Scientist: The target is a bacterial HTH domain protein: MNVGLNVGLNKTEKKVIEILIENPSVTSVELAEKVGVTKRTIERAFKSLQEKKMIERIGSKRDGNWIVVR

The starting antibody Fv, numbered sequentially along each chain, is: VH: EVQLVQSGAEVKKPGSSVKVSCKASGYTFNTILFSWVRQAPGQGLEWMGEIFLLIDMAYYAQKFQGRVTITADESTSTAYMELSSLRSEDTAVYYCARPVLIGDIQEKYWGQGTLVTVSS VL: NFMLTQPHSVSESPGKTVTISCTRSSGSISSHPIQWYQQRPGSAPTTVIYRGSNRASGVPDRFSGSIDSSSNSASLTISGLKTEDEADYYCQSFDLSTTSWVFGGGTKLTVL

In silico complex, binder last:
Amino acid sequence: MNVGLNVGLNKTEKKVIEILIENPSVTSVELAEKVGVTKRTIERAFKSLQEKKMIERIGSKRDGNWIVVR
Amino acid sequence: EVQLVQSGAEVKKPGSSVKVSCKASGYTFNTILFSWVRQAPGQGLEWMGEIFLLIDMAYYAQKFQGRVTITADESTSTAYMELSSLRSEDTAVYYCARPVLIGDIQEKYWGQGTLVTVSS
Amino acid sequence: NFMLTQPHSVSESPGKTVTISCTRSSGSISSHPIQWYQQRPGSAPTTVIYRGSNRASGVPDRFSGSIDSSSNSASLTISGLKTEDEADYYCQSFDLSTTSWVFGGGTKLTVL
Repeated sequence: MNVGLNVGLNKTEKKVIEILIENPSVTSVELAEKVGVTKRTIERAFKSLQEKKMIERIGSKRDGNWIVVR
Repeated sequence: EVQLVQSGAEVKKPGSSVKVSCKASGYTFNTILFSWVRQAPGQGLEWMGEIFLLIDMAYYAQKFQGRVTITADESTSTAYMELSSLRSEDTAVYYCARPVLIGDIQEKYWGQGTLVTVSS
Repeated sequence: NFMLTQPHSVSESPGKTVTISCTRSSGSISSHPIQWYQQRPGSAPTTVIYRGSNRASGVPDRFSGSIDSSSNSASLTISGLKTEDEADYYCQSFDLSTTSWVFGGGTKLTVL
């Protein structure tokens, strides 16, 4: 069994993925505004998506991107 | 174990369309992306586009915009790539591919390829 | 958009080490995912390296991927070359401006 393979994504997680596909360098603040939730909610979604192996940080902290797994 | 099985080879006339299917079996992952890549004889790999099933969105290489349509049917675990207004330079092997997580290791599984020959 | 430039061919003897380069023409290579694929004659490609340096399942540890930010390039290094390593190798990265993937032109590895 592959841990993190299957998970239903909640609405916030799906919207985060949609935005990241087209803007991988978007900030948590920008995401919170675009999705209409708190920054903390976005940070939880990021943690959840990382645990599910759906996104990965690539590059430096300043110049890196959040890449949807492909 | 994931297996991608593509539809059989096709011979097409210029100006027609082709629709290639790619069925995933042995599937244990339900959040999925299907990619389409082609390779003309003696040439390198060329990305055509992909579909993200989670958000029902397809993305296409600029070169194929307007001629390619990528769709999927989740109930049958099958992706489709349709290429219209075929030309002789569209003769190629067409591959589907999708990412698979095996534990912490991510890799991309590829179908066996579908030869599409476009000739007058 | 950008190009990924690979040498057209490389060759080396069994047991030796070869490095195949993949240079990105614009945009930082280190800020984008880099994959490497192997394609033996008559076969579909298979994944060797994903997201820079991660080996795909079943790939021997003599295959390694690396990034050199100063030359804006990725490298696939194959040590202890075996005759079965003779294949075409492709790098791939992402184009943020067009939301598209781009392949390098491919490198034919000959093991003499």

Colleague: The structures and binding effects here are model predictions, so experiments might show something different.

Scientist: The first trial puts tyrosine in place of VH Phe29 and phenylalanine in place of VL Pro33. What happens?

Colleague: Phe29 grazes target Gly4, while Pro33 rests against target Ile58 and Ile67. The predicted effect is negative, so the start remains the incumbent. No reliable pose emerges to explain why, and either mutation could be responsible.

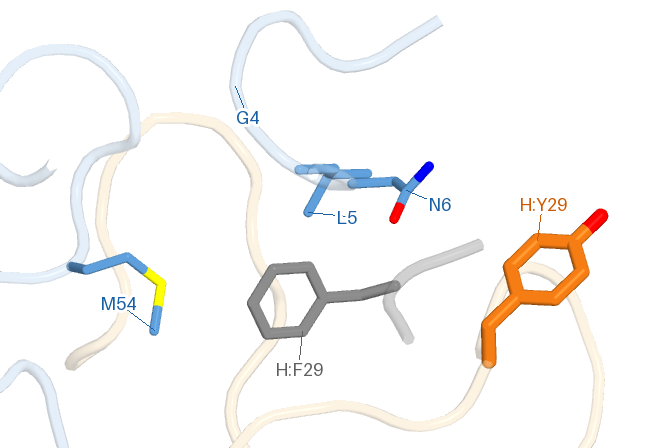
Tyrosine in place of VH Phe29, overlaid on the earlier pose near target Gly4 and Met54, with the old side chain gray, the new orange and the target blue. Dashes in these pictures mark polar contacts in a single prediction; a bond that most other predictions lack is treated as absent in the text.

Scientist: What about isoleucine in place of VH Leu33 and valine in place of VH Leu101?

Colleague: Leu33, in CDR-H1, contacts target Arg70, and Leu101, in CDR-H3, contacts target Leu5. Predicted binding is about the same, and the incumbent stays. Isoleucine still meets Arg70, while the shorter valine loses Leu5, suggesting that contact matters little.

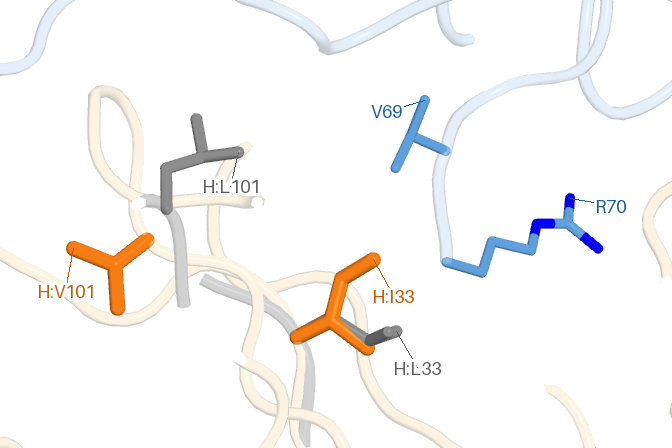
Isoleucine in place of VH Leu33 and valine in place of VH Leu101 near target Val69 and Arg70, with the old binder overlaid on the new pose.

Scientist: And aspartate in place of VH Phe52, with tyrosine in place of VL Thr99?

Colleague: Phe52, in CDR-H2, lies against target Ile21, Val68 and Arg70, and Thr99 skims target Ile21 and Glu22. This variant is less likely to bind, by the model, and is dropped. Its pose is uncertain. A small charged group plausibly suits that largely nonpolar patch poorly, though the tyrosine may contribute.

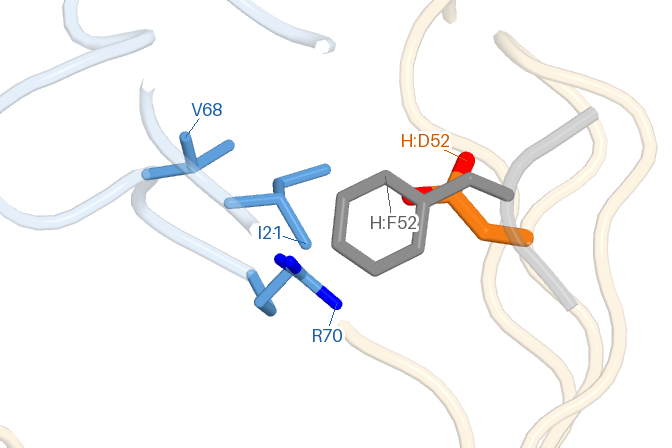
Aspartate in place of VH Phe52, with target Ile21, Val68 and Arg70.

Scientist: What does glutamate in place of VH Ile102 do?

Colleague: This CDR-H3 isoleucine has no lasting contact with the target. The predicted effect is neutral, leaving the incumbent in place. Glutamate makes none either, which may explain the tolerance, although the pose shifts and VH Leu54 reaches target Val7.

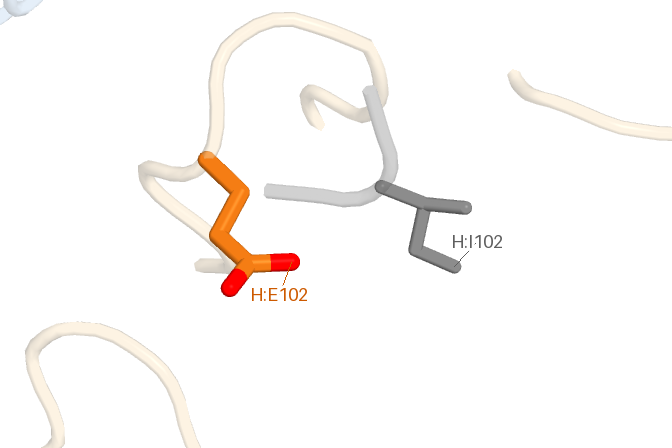
Glutamate in place of VH Ile102, with the old binder overlaid on the new pose and no target residue close enough to draw.

Scientist: How about histidine in place of VH Ile102, plus methionine in place of VL Pro33?

Colleague: Ile102 has no regular partner, while Pro33, in CDR-L1, touches target Ile58 and Ile67. Predicted binding hardly changes, and neither mutation is kept. Histidine finds no partner, and methionine retains only Ile67. In a shifted pose, VL His32 covers Ile58 and VH Ile55 meets target Lys14 and Ile17, but the VL Ser31 backbone loses its hydrogen bond to target Asn65. Gains and losses may cancel.

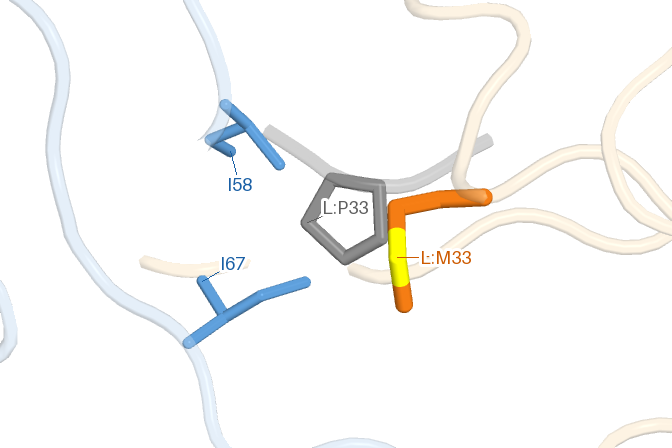
Methionine in place of VL Pro33, beside target Ile58 and Ile67.

Scientist: Suppose methionine in place of VL Pro33 comes with glutamate in place of VL Trp101?

Colleague: Pro33 sits on target Ile58 and Ile67, and Trp101, in CDR-L3, leans on target Arg70. The predicted effect is neutral, so the incumbent holds. Methionine only brushes Ile58, and glutamate has no stable contact. The pose moves, bringing VH Thr31, VH Ile55 and VL His32 against target Val7, Ile17 and Ile58, respectively. That may offset losing the Asn65 hydrogen bond and the packing of VL Arg51 on target Glu56.

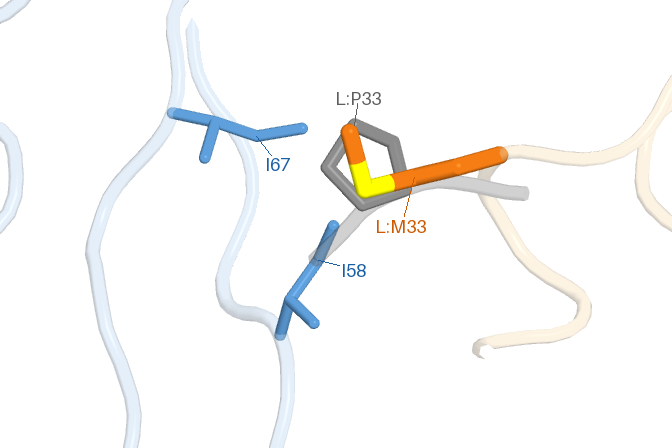
Target Ile58 and Ile67 around methionine in place of VL Pro33.

Scientist: And glutamate in place of VL Trp101 alone?

Colleague: That removes the ring lying against target Arg70. The predicted effect is strongly positive, and this becomes the incumbent. Glutamate has no stable contact, but the pose shifts: VH Tyr27 gains target Val3, and VH Ile55 gains target Lys14 and Ile17, while the same Asn65 bond and Glu56 packing disappear. Removing bulk may let the Fv settle differently, and negative charge may complement Arg70. Comparison with the previous trial suggests that methionine at VL 33 cancels this benefit.

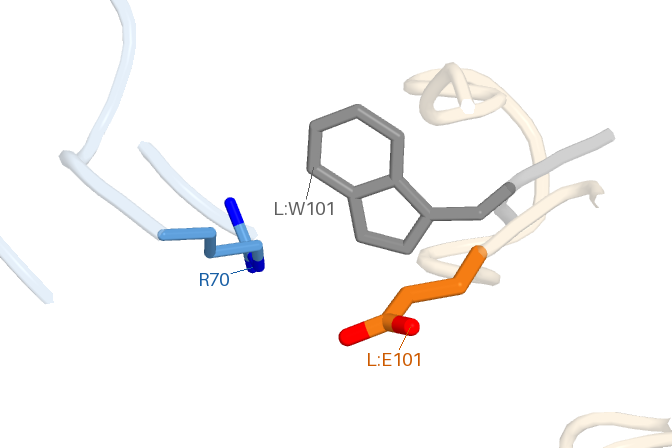
Glutamate in place of VL Trp101, with target Arg70.

Scientist: With VL Glu101 carried forward, what does tyrosine in place of VH Ile32 do?

Colleague: Ile32, in CDR-H1, makes no consistent contact. The variant is about as likely to bind, by the model, and is not retained. Tyrosine reaches target Met54, but that extra packing apparently adds little.

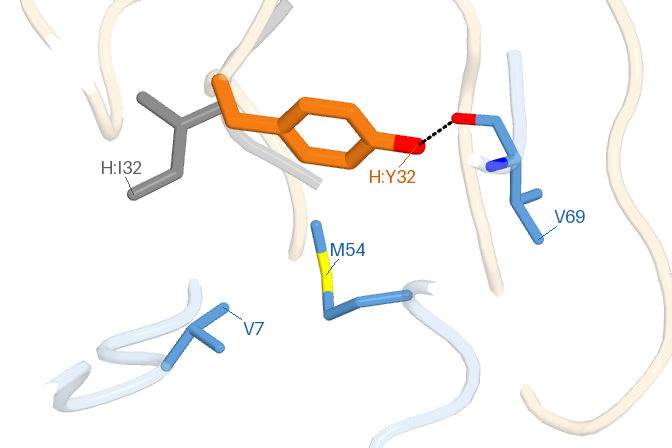
Tyrosine in place of VH Ile32, near target Val7, Met54 and Val69.

Scientist: What about methionine in place of VH Phe52 and glutamine in place of VL Phe94?

Colleague: Both rings contact target Arg70, and Phe52 also covers target Ile21 and Val68. This variant is far less likely to bind, by the model, so both phenylalanines stay. Methionine keeps only Ile21, glutamine still meets Arg70, and VH Tyr27 loses target Val3. Flat aromatic faces probably support arginine better than flexible chains do, but the trial cannot apportion the loss.

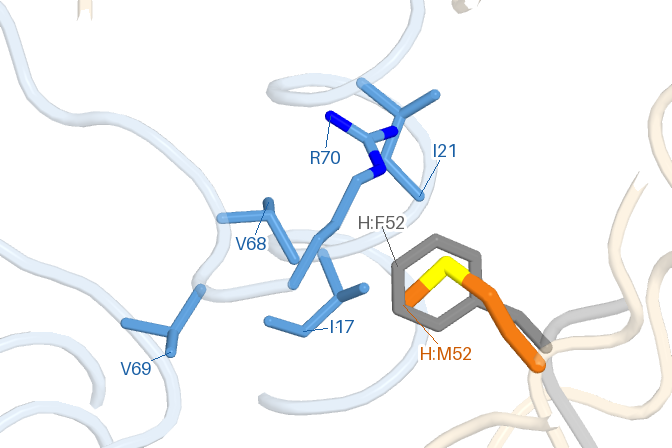
Methionine in place of VH Phe52, with target Ile21, Val68 and Arg70.

Scientist: And serine in place of VL Pro33, with valine in place of VL Phe94?

Colleague: Proline contacts target Ile58 and Ile67, and phenylalanine contacts target Arg70. The predicted effect is strongly negative, and the incumbent stands. Without a dependable pose, lost packing from these smaller side chains is only a guess.

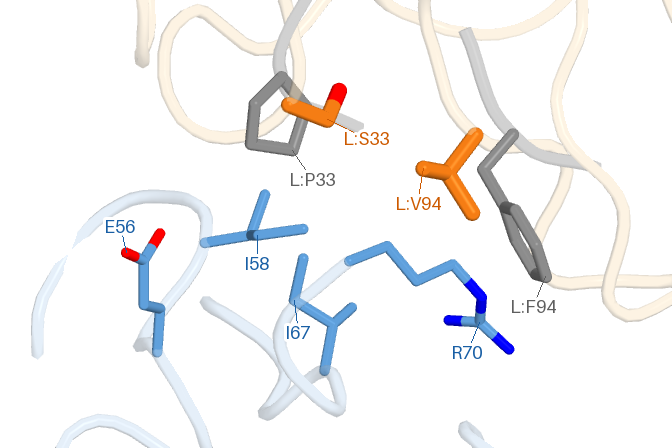
Serine in place of VL Pro33 and valine in place of VL Phe94, with target Glu56, Ile58, Ile67 and Arg70.

Scientist: What follows from tryptophan in place of VH Tyr27 and valine in place of VH Tyr59?

Colleague: Tyr27 lies on target Val3 and Gly4, and Tyr59 on target Ile21. Predicted binding stays level, and neither mutation is adopted. Tryptophan meets target Met1 instead, and valine scarcely reaches Ile21. VH Met57 now contacts target Ile21 and Glu22, perhaps compensating.

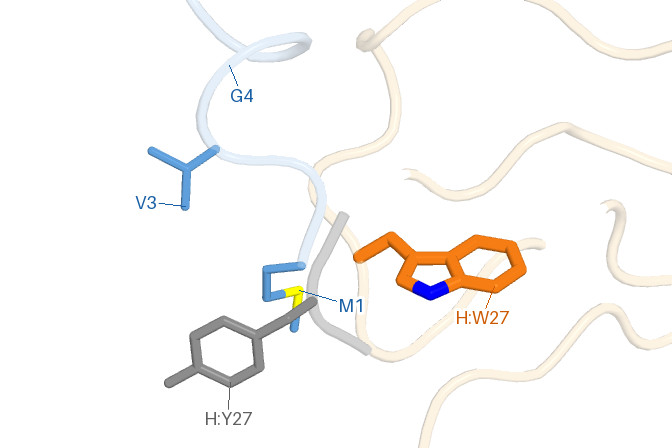
Tryptophan in place of VH Tyr27, near target Met1, Val3 and Gly4.

Scientist: How about tyrosine in place of VH Ile32 together with lysine in place of VH Met57?

Colleague: Ile32 lacks a regular partner, and Met57, in CDR-H2, just brushes target Glu18 and Glu22. The variant is more likely to bind, by the model, and both mutations enter the incumbent. Tyrosine contacts target Leu5, while lysine lies along Glu18 and forms salt bridges with both glutamates. Since tyrosine alone is neutral, the gain probably comes from matching this acidic helix face with a positive charge, though the mutations could cooperate.

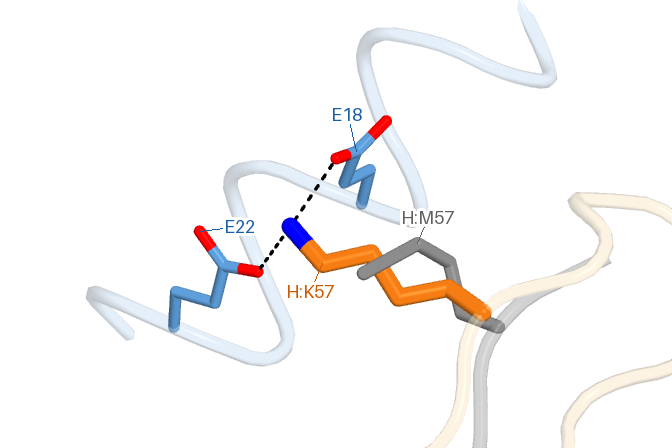
Lysine in place of VH Met57, with target Glu18 and Glu22.

Scientist: And valine in place of VH Leu54, with asparagine in place of VL Thr99?

Colleague: Leu54 contacts target Val7 and Leu9, while Thr99 now grazes target Ile21 and Arg70. The predicted effect is positive, and both are carried forward. Valine nestles against target Leu9 and Met54, and asparagine hydrogen bonds to Arg70, although VH Ile55 loses target Ile17. Either the altered nonpolar fit or the new hydrogen bond could account for the gain.

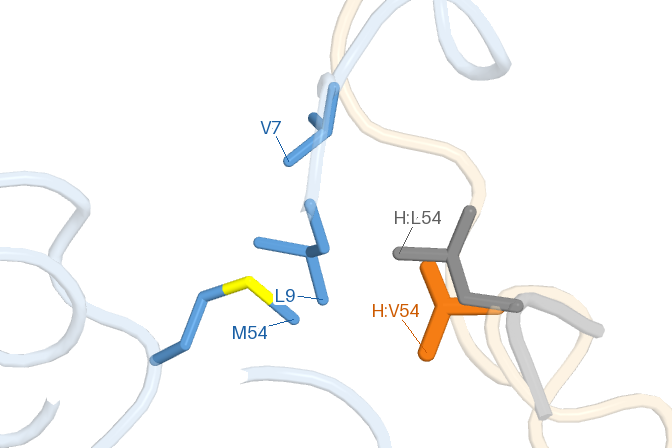
Valine in place of VH Leu54, among target Val7, Leu9 and Met54.

Scientist: What does glutamate in place of VH Asp104 change?

Colleague: Asp104, in CDR-H3, forms a salt bridge with target Lys53. The predicted effect is neutral, so aspartate stays. Glutamate makes the same bridge, suggesting that either length can present the charge.

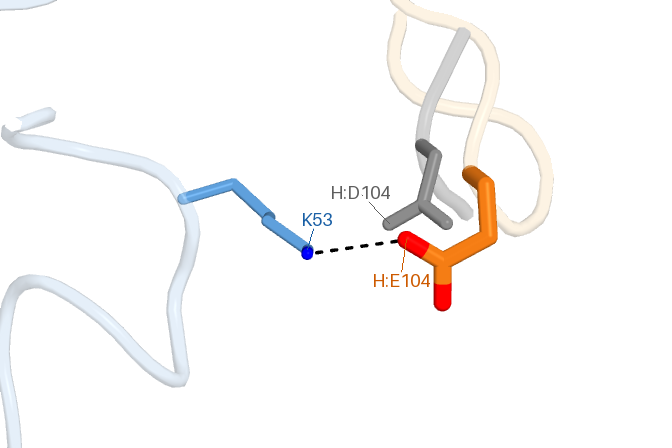
Glutamate in place of VH Asp104, beside target Lys53.

Scientist: What about tryptophan in place of VH Phe52 and phenylalanine in place of VH Tyr59?

Colleague: Phe52 covers target Ile21, Val68 and Arg70. Tyr59 contacts target Ile21 and Glu22, hydrogen bonding to the latter. By the model, the variant is much less likely to bind, and it is set aside. Both new rings keep those packing partners, but the Glu22 bond goes with the hydroxyl. VH Tyr32 also loses its hydrogen bond to the target Val69 backbone, while VL Asn99 gains one to the Ile21 backbone. Because the earlier trial with valine at VH 59 is neutral, tryptophan's bulk is a reasonable suspect, though that incumbent has no Glu22 hydrogen bond to lose.

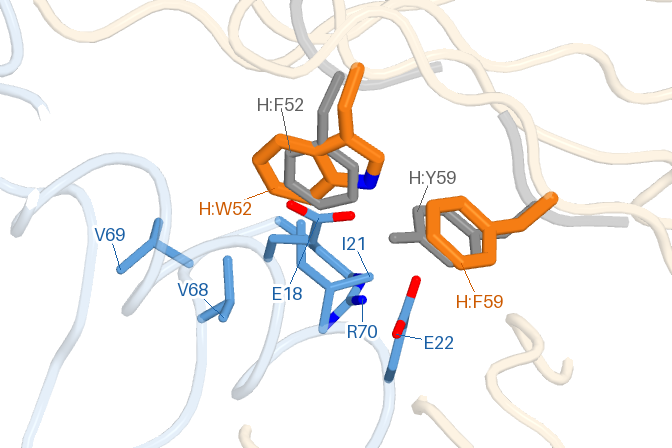
Tryptophan in place of VH Phe52 and phenylalanine in place of VH Tyr59, with target Ile21, Glu22, Val68 and Arg70.

Scientist: And serine in place of VH Pro99?

Colleague: This CDR-H3 proline only lightly touches target Arg70. The predicted effect is negative, so proline stays. Serine has no lasting contact, the VH Asp104 bridge to target Lys53 breaks, VH Leu33 leaves Arg70, and VL Pro33 leaves target Ile58. In exchange, VH Ile55 meets target Ile17, VH Leu101 meets target Met54, and VL His32 hydrogen bonds to the Arg70 backbone. Proline's rigidity probably helps position the loop and its neighbors.

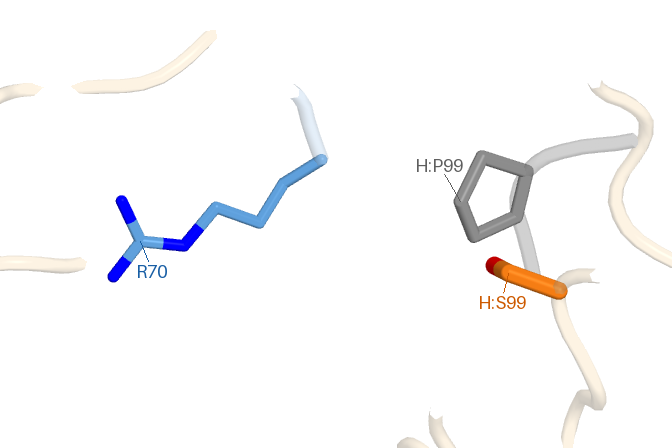
Serine in place of VH Pro99, near target Arg70.

Scientist: Which design comes out best overall?

Colleague: The one carrying VH Tyr32, Val54 and Lys57 with VL Asn99 and Glu101. It is far more likely to bind than the start, by the model, and its interface is confidently predicted: VH: EVQLVQSGAEVKKPGSSVKVSCKASGYTFNTYLFSWVRQAPGQGLEWMGEIFLVIDKAYYAQKFQGRVTITADESTSTAYMELSSLRSEDTAVYYCARPVLIGDIQEKYWGQGTLVTVSS VL: NFMLTQPHSVSESPGKTVTISCTRSSGSISSHPIQWYQQRPGSAPTTVIYRGSNRASGVPDRFSGSIDSSSNSASLTISGLKTEDEADYYCQSFDLSTNSEVFGGGTKLTVL

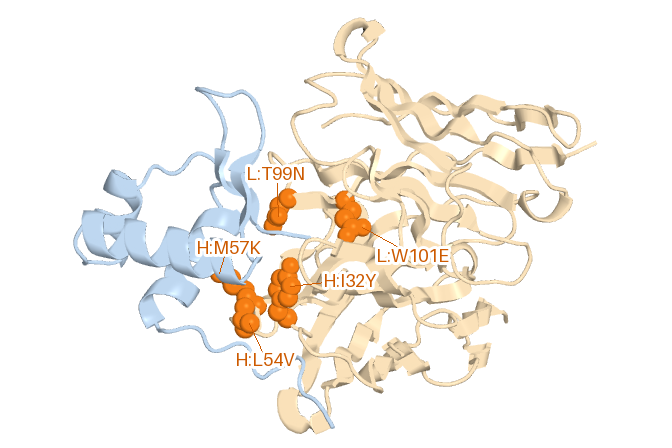
The whole final complex, with the target pale blue, the binder pale orange and side chains that differ from the start as orange spheres.

Scientist: So what does this target want from a binder?

Colleague: The predictions favor surrounding target Arg70 with phenylalanines at VH 52 and VL 94, an aliphatic residue at VH 33, a salt bridge from VH Glu50 and a hydrogen bond from VL Asn99. At VL 101 they prefer glutamate to tryptophan, even without a direct contact.

Elsewhere they favor complementary polar groups: VH Lys57 against target Glu18 and Glu22, VH Tyr59 bonding to Glu22, an acid at VH 104 for target Lys53, and VL Arg51 for target Glu56. Compact nonpolar residues cover the hydrophobic patches, with VH Val54 on target Leu9 and Met54, and VL Pro33 on target Ile58 and Ile67.

They argue against loosening VH Pro99 to serine and against replacing VH Phe52, VL Phe94 or VL Pro33, although the evidence for those three comes from paired mutations.